The target is a TusA-like sulfurtransferase from Gammaproteobacteria, and the binder is an antibody Fv.

Target sequence: MTDQSEASQEVHQIDAVGLVCPLPILRFKKRIQGLPSGTQVEFLADDPTGRRDLQALCEITGHRIEWIREEGAGVIRYRICLA

Starting design: VH: QVQLQQSGPRLVRPSQTLSLTCAISGDSITNEEYSWNWIRQSPSRGLEWLGYTNYDGIQFNDYAVSVKSRITVNPDTSRNQFTLQLNSVTPEDTALYYCARIILTTMIAYWGQGTLVTVSS VL: QSALTQPASVSGSPGQSITISCTGTSSDIGGYDHVSWYQQHPDKAPKVLLYYVNKRASGVSSRFSGSKSGNTASLTISGLQAEDQADYHCSSYNLLFGLVFGGGTKLTVL

In silico complex, binder last:
Amino acid sequence: MTDQSEASQEVHQIDAVGLVCPLPILRFKKRIQGLPSGTQVEFLADDPTGRRDLQALCEITGHRIEWIREEGAGVIRYRICLA
Amino acid sequence: QVQLQQSGPRLVRPSQTLSLTCAISGDSITNEEYSWNWIRQSPSRGLEWLGYTNYDGIQFNDYAVSVKSRITVNPDTSRNQFTLQLNSVTPEDTALYYCARIILTTMIAYWGQGTLVTVSS
Amino acid sequence: QSALTQPASVSGSPGQSITISCTGTSSDIGGYDHVSWYQQHPDKAPKVLLYYVNKRASGVSSRFSGSKSGNTASLTISGLQAEDQADYHCSSYNLLFGLVFGGGTKLTVL
Repeated sequence: MTDQSEASQEVHQIDAVGLVCPLPILRFKKRIQGLPSGTQVEFLADDPTGRRDLQALCEITGHRIEWIREEGAGVIRYRICLA
Repeated sequence: QVQLQQSGPRLVRPSQTLSLTCAISGDSITNEEYSWNWIRQSPSRGLEWLGYTNYDGIQFNDYAVSVKSRITVNPDTSRNQFTLQLNSVTPEDTALYYCARIILTTMIAYWGQGTLVTVSS
Repeated sequence: QSALTQPASVSGSPGQSITISCTGTSSDIGGYDHVSWYQQHPDKAPKVLLYYVNKRASGVSSRFSGSKSGNTASLTISGLQAEDQADYHCSSYNLLFGLVFGGGTKLTVL
């Protein structure tokens, strides 16, 4: 039986699969509201402009994308550390 | 069909809180397709978006940077209305205030009738 | 201090065509097609003319058309009429700020 306690430290998942521009970014902004600096967030989206928009938003806001993982069927998962 | 009816005081003294209400008919405040917004207009700044509330199972808000520290926009689902509270007003907050329903942050087909709020002693 | 730049005024004679510009950045007009135009007569709320750059709202005359190129959106009014005399506002989605407006353009029909 695999213990995931260290790997599953409180990470807020934000599911924007099926949403199209600008809704994925609006949902991301909505769901991170009030979260403290340093919080780890995983964001899922399949909108074609989603990577461009998230990268630009993170560059402006100081949020840091730590990794990007493609999950099939056009879905991309982003791991983000909030500024 | 869809109507937004504003109410609230037209004169507010400096340092006090400006409070306005927008009543919705023909649609529901819990309709996830829309955000419920406040916009103001003055000769010096033109149209200025202030902020919104959106309800998609949870209440969400976003506010313009210029007012973010002083503004609150709240839904009232039982009365199908939403409010603006702008704290610590100054004469620079004198403007014509509109509520509006916005789809996808781009189109505003439905505006309230406007409320001219004067902030002075 | 508008996020989008419009000329303060334009003028034209009845029957002419005029164009009003709205210039932003790659984070708004340049990056998105979420551009709208509003007509505002004195003492009235703004009324939407166009959305998604060039789509006319219901009931809006085909004399109103829209386009964009790079960071600049344009509203064109052909066959200018006296009732077109009004203020015109552009708006766009902006990645950081959400909804942004131009400073407005006063159209005078001579």

The site is largely helical, with a hydrophobic patch around Cys21, Pro22 and Leu23, a basic stretch including Arg27, Lys29 and Lys30, and a surface bearing Asp53, Ala56 and Ile60. Every structure and effect described here is computed by prediction, not measured. Antibody residues are numbered sequentially along each chain, and residues without a chain label are the target's.

## Mutant 1

Heavy-chain F60Y adds a hydroxyl to a ring lying against Lys29, Lys30 and Gln33. The mutant is predicted to rank alongside the start, which remains the working design. Tyrosine keeps the same partners, so the hydroxyl seems to add little.

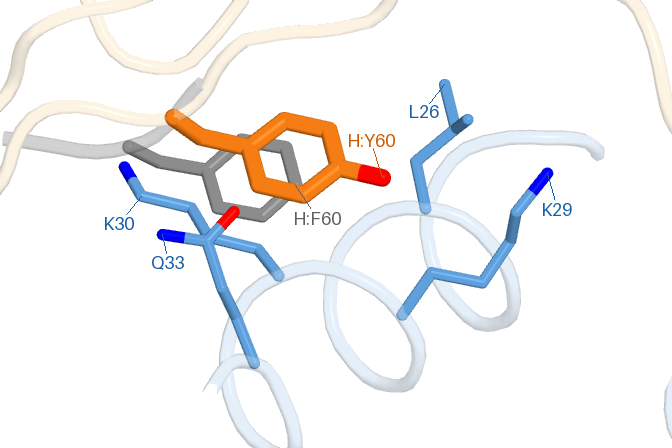
Heavy-chain F60Y, with the old side chain gray, the new one orange, and target Lys29, Lys30 and Gln33 blue. Throughout, dashed lines are the polar contacts of just the one model drawn; the text goes by what most predictions agree on, which may be fewer bonds.

## Mutant 2

Light-chain L96V shortens a side chain resting on Ile60. For predicted binding, the change is neutral and is not kept. The mutant cannot be placed reliably, so valine's contacts are unknown.

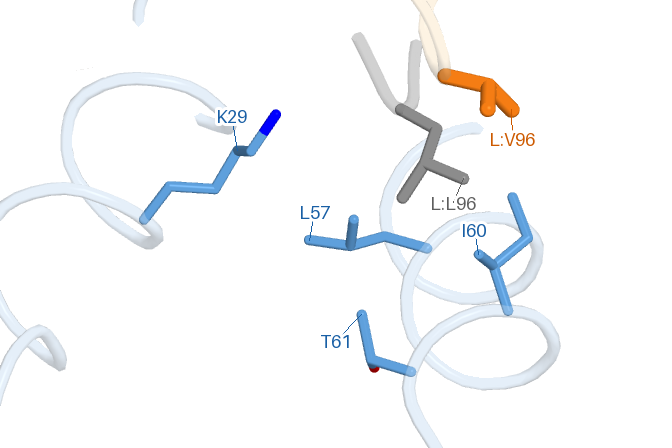
Light-chain L96V with Lys29, Leu57, Ile60 and Thr61.

## Mutant 3

Light-chain H34V+L95N replaces a histidine touching Cys21 and Pro22, and a leucine that touches Asp53 and Ala56 and makes a backbone hydrogen bond to Lys29. The computed verdict is destabilizing, and both changes are dropped. No dependable pose emerges. Asparagine may be too polar beside Ala56, but neither change is isolated.

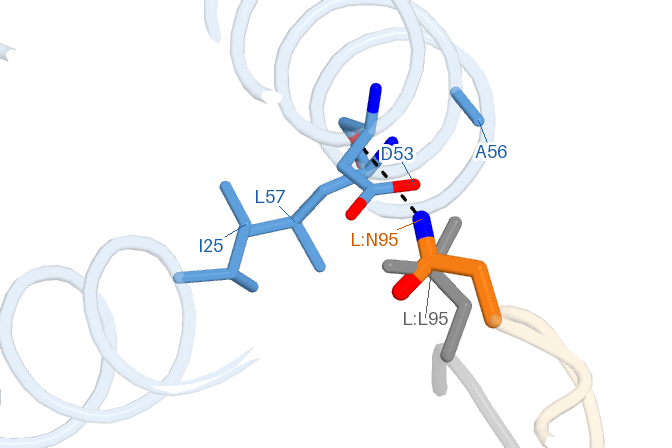
Light-chain L95N with Ile25, Asp53, Ala56 and Leu57.

## Mutant 4

Heavy-chain N61H alters a residue with a backbone hydrogen bond to Gln33. Introducing it is expected to leave binding intact, and the working design stands. Histidine only grazes Gln33, suggesting that the bond matters little.

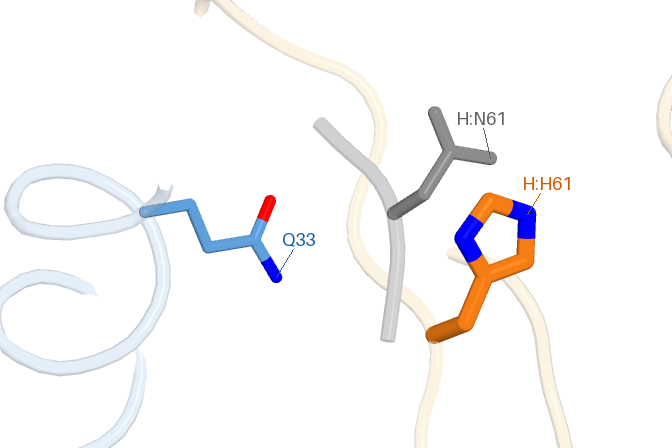
Heavy-chain N61H with Gln33.

## Mutant 5

Heavy-chain L104I accompanies light-chain Y93W+G98L. The leucine contacts Leu23, the tyrosine contacts Pro22, and the glycine has no regular partner. As modelled, this mutant engages the target more strongly and becomes the working design.

Isoleucine now meets Leu26, while tryptophan brushes Pro22 and the new leucine brushes Lys29. Elsewhere, heavy-chain Asp62 gains a salt bridge to Lys29, heavy-chain Thr105 meets Leu23, and light-chain Leu95 reaches Ile60. The benefit may come from the interface settling differently, with no single change assignable as the cause.

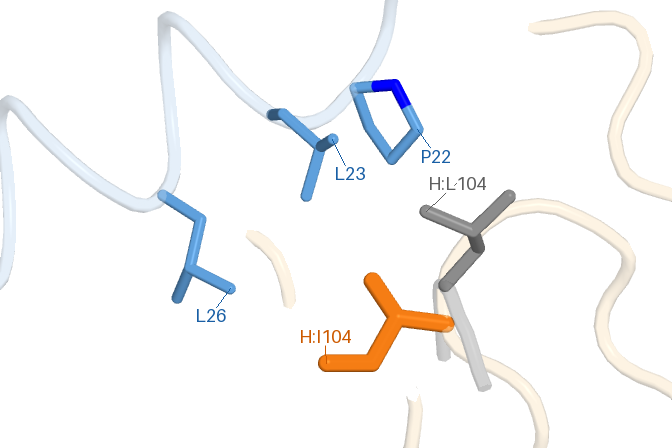
Heavy-chain L104I with Pro22, Leu23 and Leu26.

## Mutant 6

Heavy-chain D56Q removes a charge paired with Arg27 and Lys30, while light-chain L95M replaces the leucine against Ala56 and Ile60. The mutant ranks below the working design in predicted binding and is discarded. Its pose is uncertain. Glutamine cannot form salt bridges, a plausible cost, though methionine may contribute.

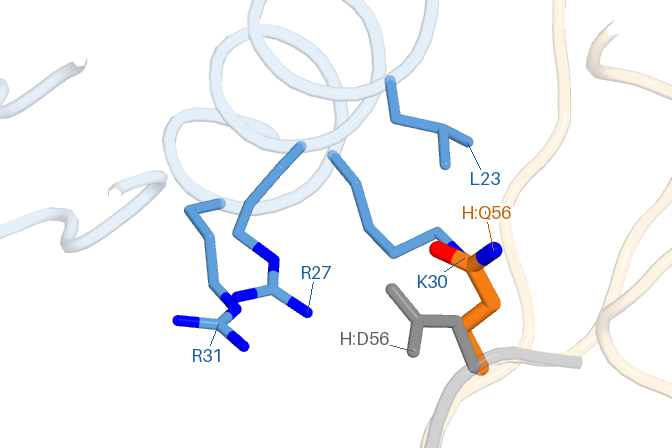
Heavy-chain D56Q with Arg27, Lys30 and Arg31.

## Mutant 7

Light-chain L95A trims the leucine touching Ala56 and Ile60. The predicted effect is neutral, and leucine stays. Alanine skims Ala56, Leu57 and Ile60. Heavy-chain Gln59 gains a backbone hydrogen bond to Gln33, while heavy-chain Asp56 loses its bridge to Arg27. Leucine's bulk appears dispensable.

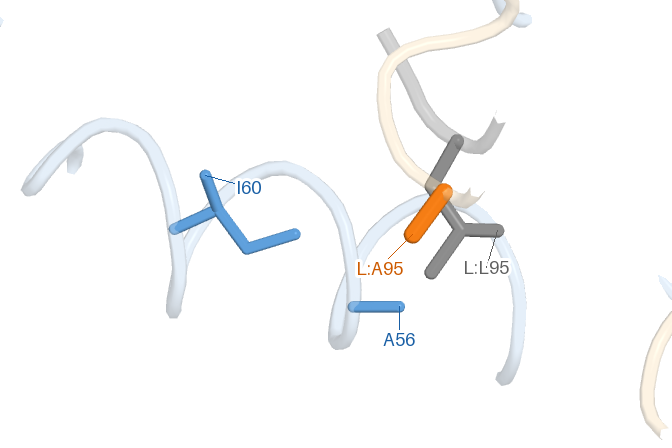
Light-chain L95A with Ala56 and Ile60.

## Mutant 8

Heavy-chain F60Y revisits the ring against Lys29, Lys30 and Gln33, and light-chain H34Q replaces the histidine against Cys21 and Pro22. The computed verdict is neutral, and neither is retained. Tyrosine preserves the ring's contacts, glutamine touches its partners only lightly, and heavy-chain Asp56 loses its Arg27 bridge. Some loosening is apparently tolerated.

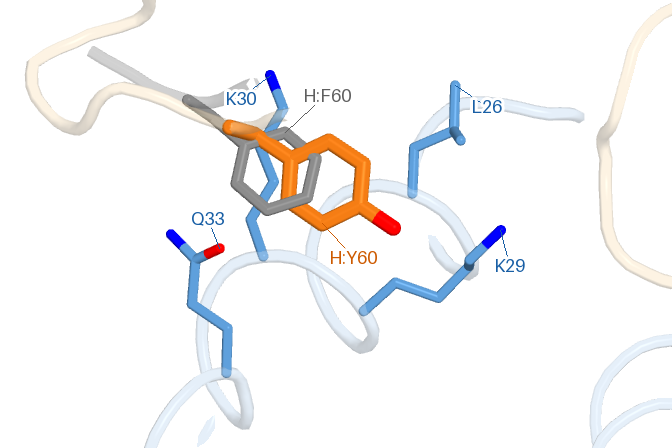
Heavy-chain F60Y with Leu26, Lys29, Lys30 and Gln33.

## Mutant 9

Heavy-chain N54F joins light-chain G31A+Y32A+L95F. The asparagine hydrogen-bonds to Lys30, the glycine has a backbone hydrogen bond to Arg52, the tyrosine touches Cys21, and the leucine touches Ala56 and Ile60. Introducing these changes is expected to lower binding, and none is kept. Without a trustworthy pose the cause is unclear, though depriving Lys30 of a polar partner is one candidate.

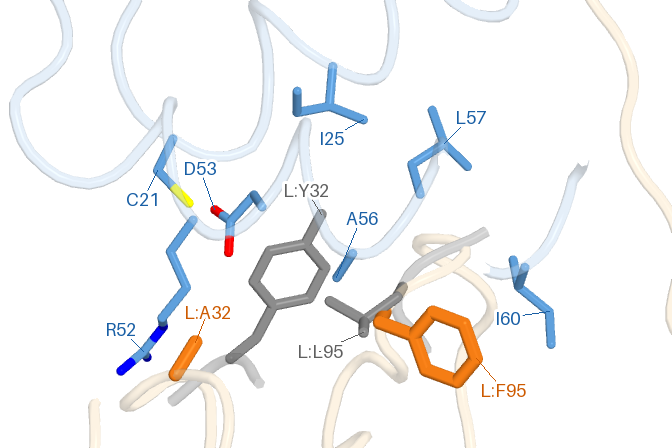
Light-chain Y32A+L95F with Cys21, Arg52, Asp53, Ala56 and Ile60.

## Mutant 10

Heavy-chain N54D+I102L changes the asparagine hydrogen-bonded to Lys30 and an isoleucine with no persistent target contact. Predicted binding rises, and both changes enter the working design.

Aspartate forms a salt bridge with Lys30 as heavy-chain Asp56 gives up its own, and light-chain Phe97 gains contact with Cys21. Adding a complementary charge at nearly the same size is the likely explanation, although the leucine, still without a partner, could help indirectly.

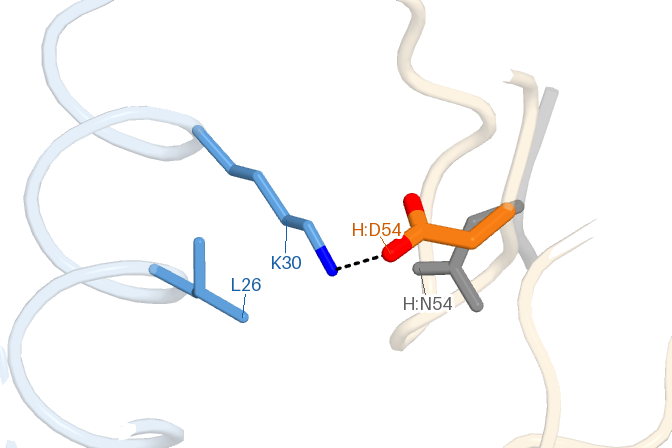
Heavy-chain N54D with Leu26 and Lys30.

## Mutant 11

Heavy-chain E33G+F60Y+M107S comes with light-chain L95A. The phenylalanine touches Lys30 and Gln33, the leucine touches Ala56 and Ile60, and the other two lack lasting contacts. The mutant is modelled as engaging less strongly, so the working design stands.

Tyrosine keeps the ring's partners and alanine grazes Leu57 and Ile60, but heavy-chain Asp56 loses its bonds to Arg27 and Arg31. Since F60Y and L95A are each neutral alone in earlier designs, suspicion falls on the combination, or on glycine and serine altering loop shape without contacting the target.

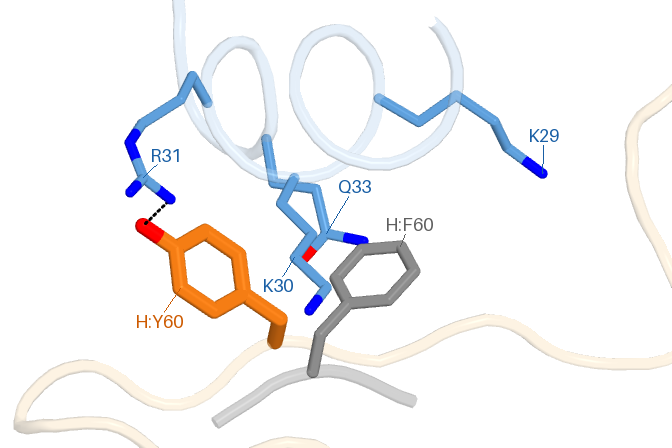
Heavy-chain F60Y with Lys29, Lys30, Arg31 and Gln33.

## Mutant 12

Heavy-chain D56Y+I58W accompanies light-chain L96W. The aspartate bridges Arg27 and Arg31 and, like the isoleucine, lies against Lys30. The leucine touches Ile60 and has a backbone hydrogen bond to Lys29. The mutant is predicted to rank below the working design and is set aside.

Tyrosine meets Leu23, Leu26 and Lys30, the heavy-chain tryptophan meets Lys30 and Arg31, and the light-chain tryptophan spreads across Phe28, Lys29, Ile32, Leu57 and Thr61. The arginine bridges vanish, along with some packing at Cys21 and Pro22, although light-chain His34 regains Pro22. Broad aromatic contact apparently fails to repay these losses.

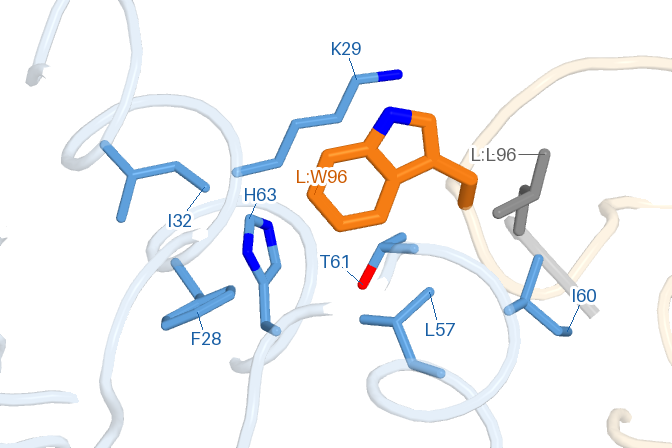
Light-chain L96W with Phe28, Lys29, Ile32, Leu57 and Thr61.

## Mutant 13

Light-chain Y32R replaces a tyrosine now resting against Asp53. For predicted binding, the change is beneficial and is carried forward. Arginine forms a salt bridge with Asp53, suggesting that this acid prefers a positive neighbor. Light-chain Trp93 gains Leu26 and light-chain Phe97 gains Lys29, while some packing at Cys21 and Pro22 is lost.

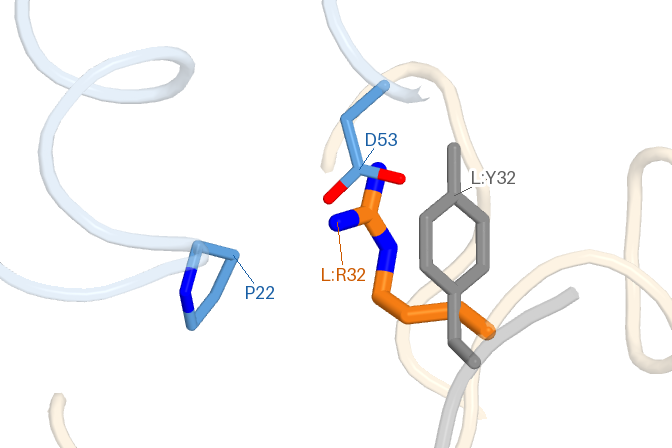
Light-chain Y32R with Pro22 and Asp53, the old binder overlaid on the new pose.

## Mutant 14

Heavy-chain D54E lengthens the acid paired with Lys30, and light-chain L95A shortens the leucine against Ala56 and Ile60. The computed verdict is neutral, and neither is adopted. Glutamate keeps the salt bridge, heavy-chain Asp56 also pairs with Lys30, and alanine brushes Leu57 and Ile60. Opposite Lys30, charge seems to matter more than length.

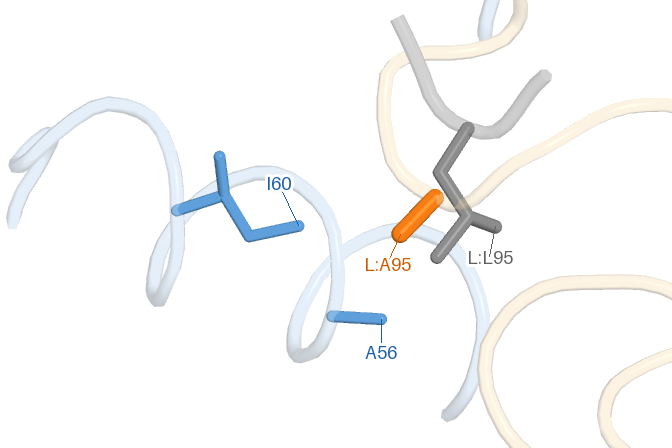
Light-chain L95A with Ala56 and Ile60.

## Mutant 15

Heavy-chain Q59T+I108G+A109M changes residues without steady target partners, while light-chain L95A again trims the leucine against Ala56 and Ile60. Introducing them is expected to raise binding, and all are kept.

Alanine holds both contacts, and the new heavy-chain residues remain unengaged. Heavy-chain Asp56 and heavy-chain Ile58 settle against Lys30 and heavy-chain Phe60 against Gln33, while light-chain Trp93 leaves Leu26. Given the earlier neutrality of L95A alone, an indirect heavy-chain effect is plausible, but the contacts do not identify its source.

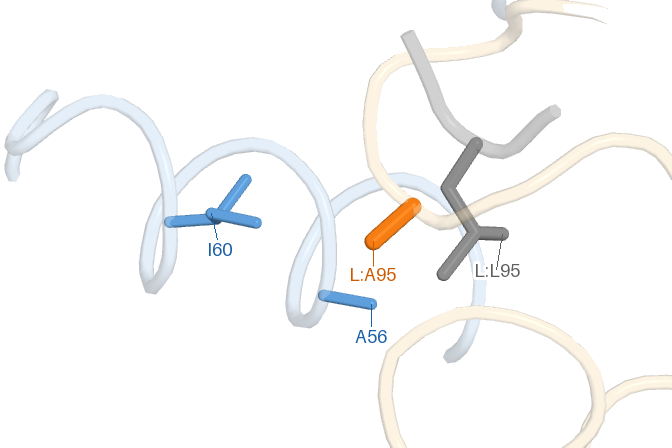
Light-chain L95A with Ala56 and Ile60.

## What the target wants

Mutant 15 is the best design overall, with predicted binding far better than the start's.

Final design: VH: QVQLQQSGPRLVRPSQTLSLTCAISGDSITNEEYSWNWIRQSPSRGLEWLGYTDYDGITFNDYAVSVKSRITVNPDTSRNQFTLQLNSVTPEDTALYYCARLIITTMGMYWGQGTLVTVSS VL: QSALTQPASVSGSPGQSITISCTGTSSDIGGRDHVSWYQQHPDKAPKVLLYYVNKRASGVSSRFSGSKSGNTASLTISGLQAEDQADYHCSSWNALFLLVFGGGTKLTVL

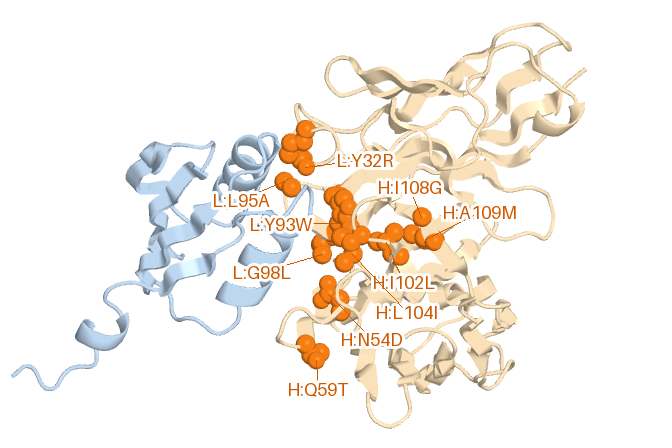
The final complex, with the target pale blue, the binder pale orange, and side chains differing from the start as orange spheres.

The predictions favor acids facing the basic stretch: heavy-chain Asp54 (or glutamate) at Lys30, heavy-chain Asp56 at Arg27 and Arg31, and heavy-chain Asp62 at Lys29. Beside them, either phenylalanine or tyrosine serves at heavy-chain position 60. Near Asp53 they favor light-chain Arg32, although in the final model it packs there without a salt bridge, and light-chain His34 supplies a hydrogen bond.

Largely nonpolar contacts complete the interface. Heavy-chain Ile104 and heavy-chain Thr105 cover Leu23, light-chain Tyr52 meets Cys21, and light-chain Phe97 lies across Pro22, Ile25 and Leu26. Light-chain positions 95 and 96 offer aliphatic side chains to Ile60, with alanine sufficient at 95.

The predictions argue against removing the charge at heavy-chain position 56, loading the site with large aromatics, or assuming that noncontacting loop residues can be changed freely. Each of these cautions rests on mutants with several changes, so none implicates one residue alone.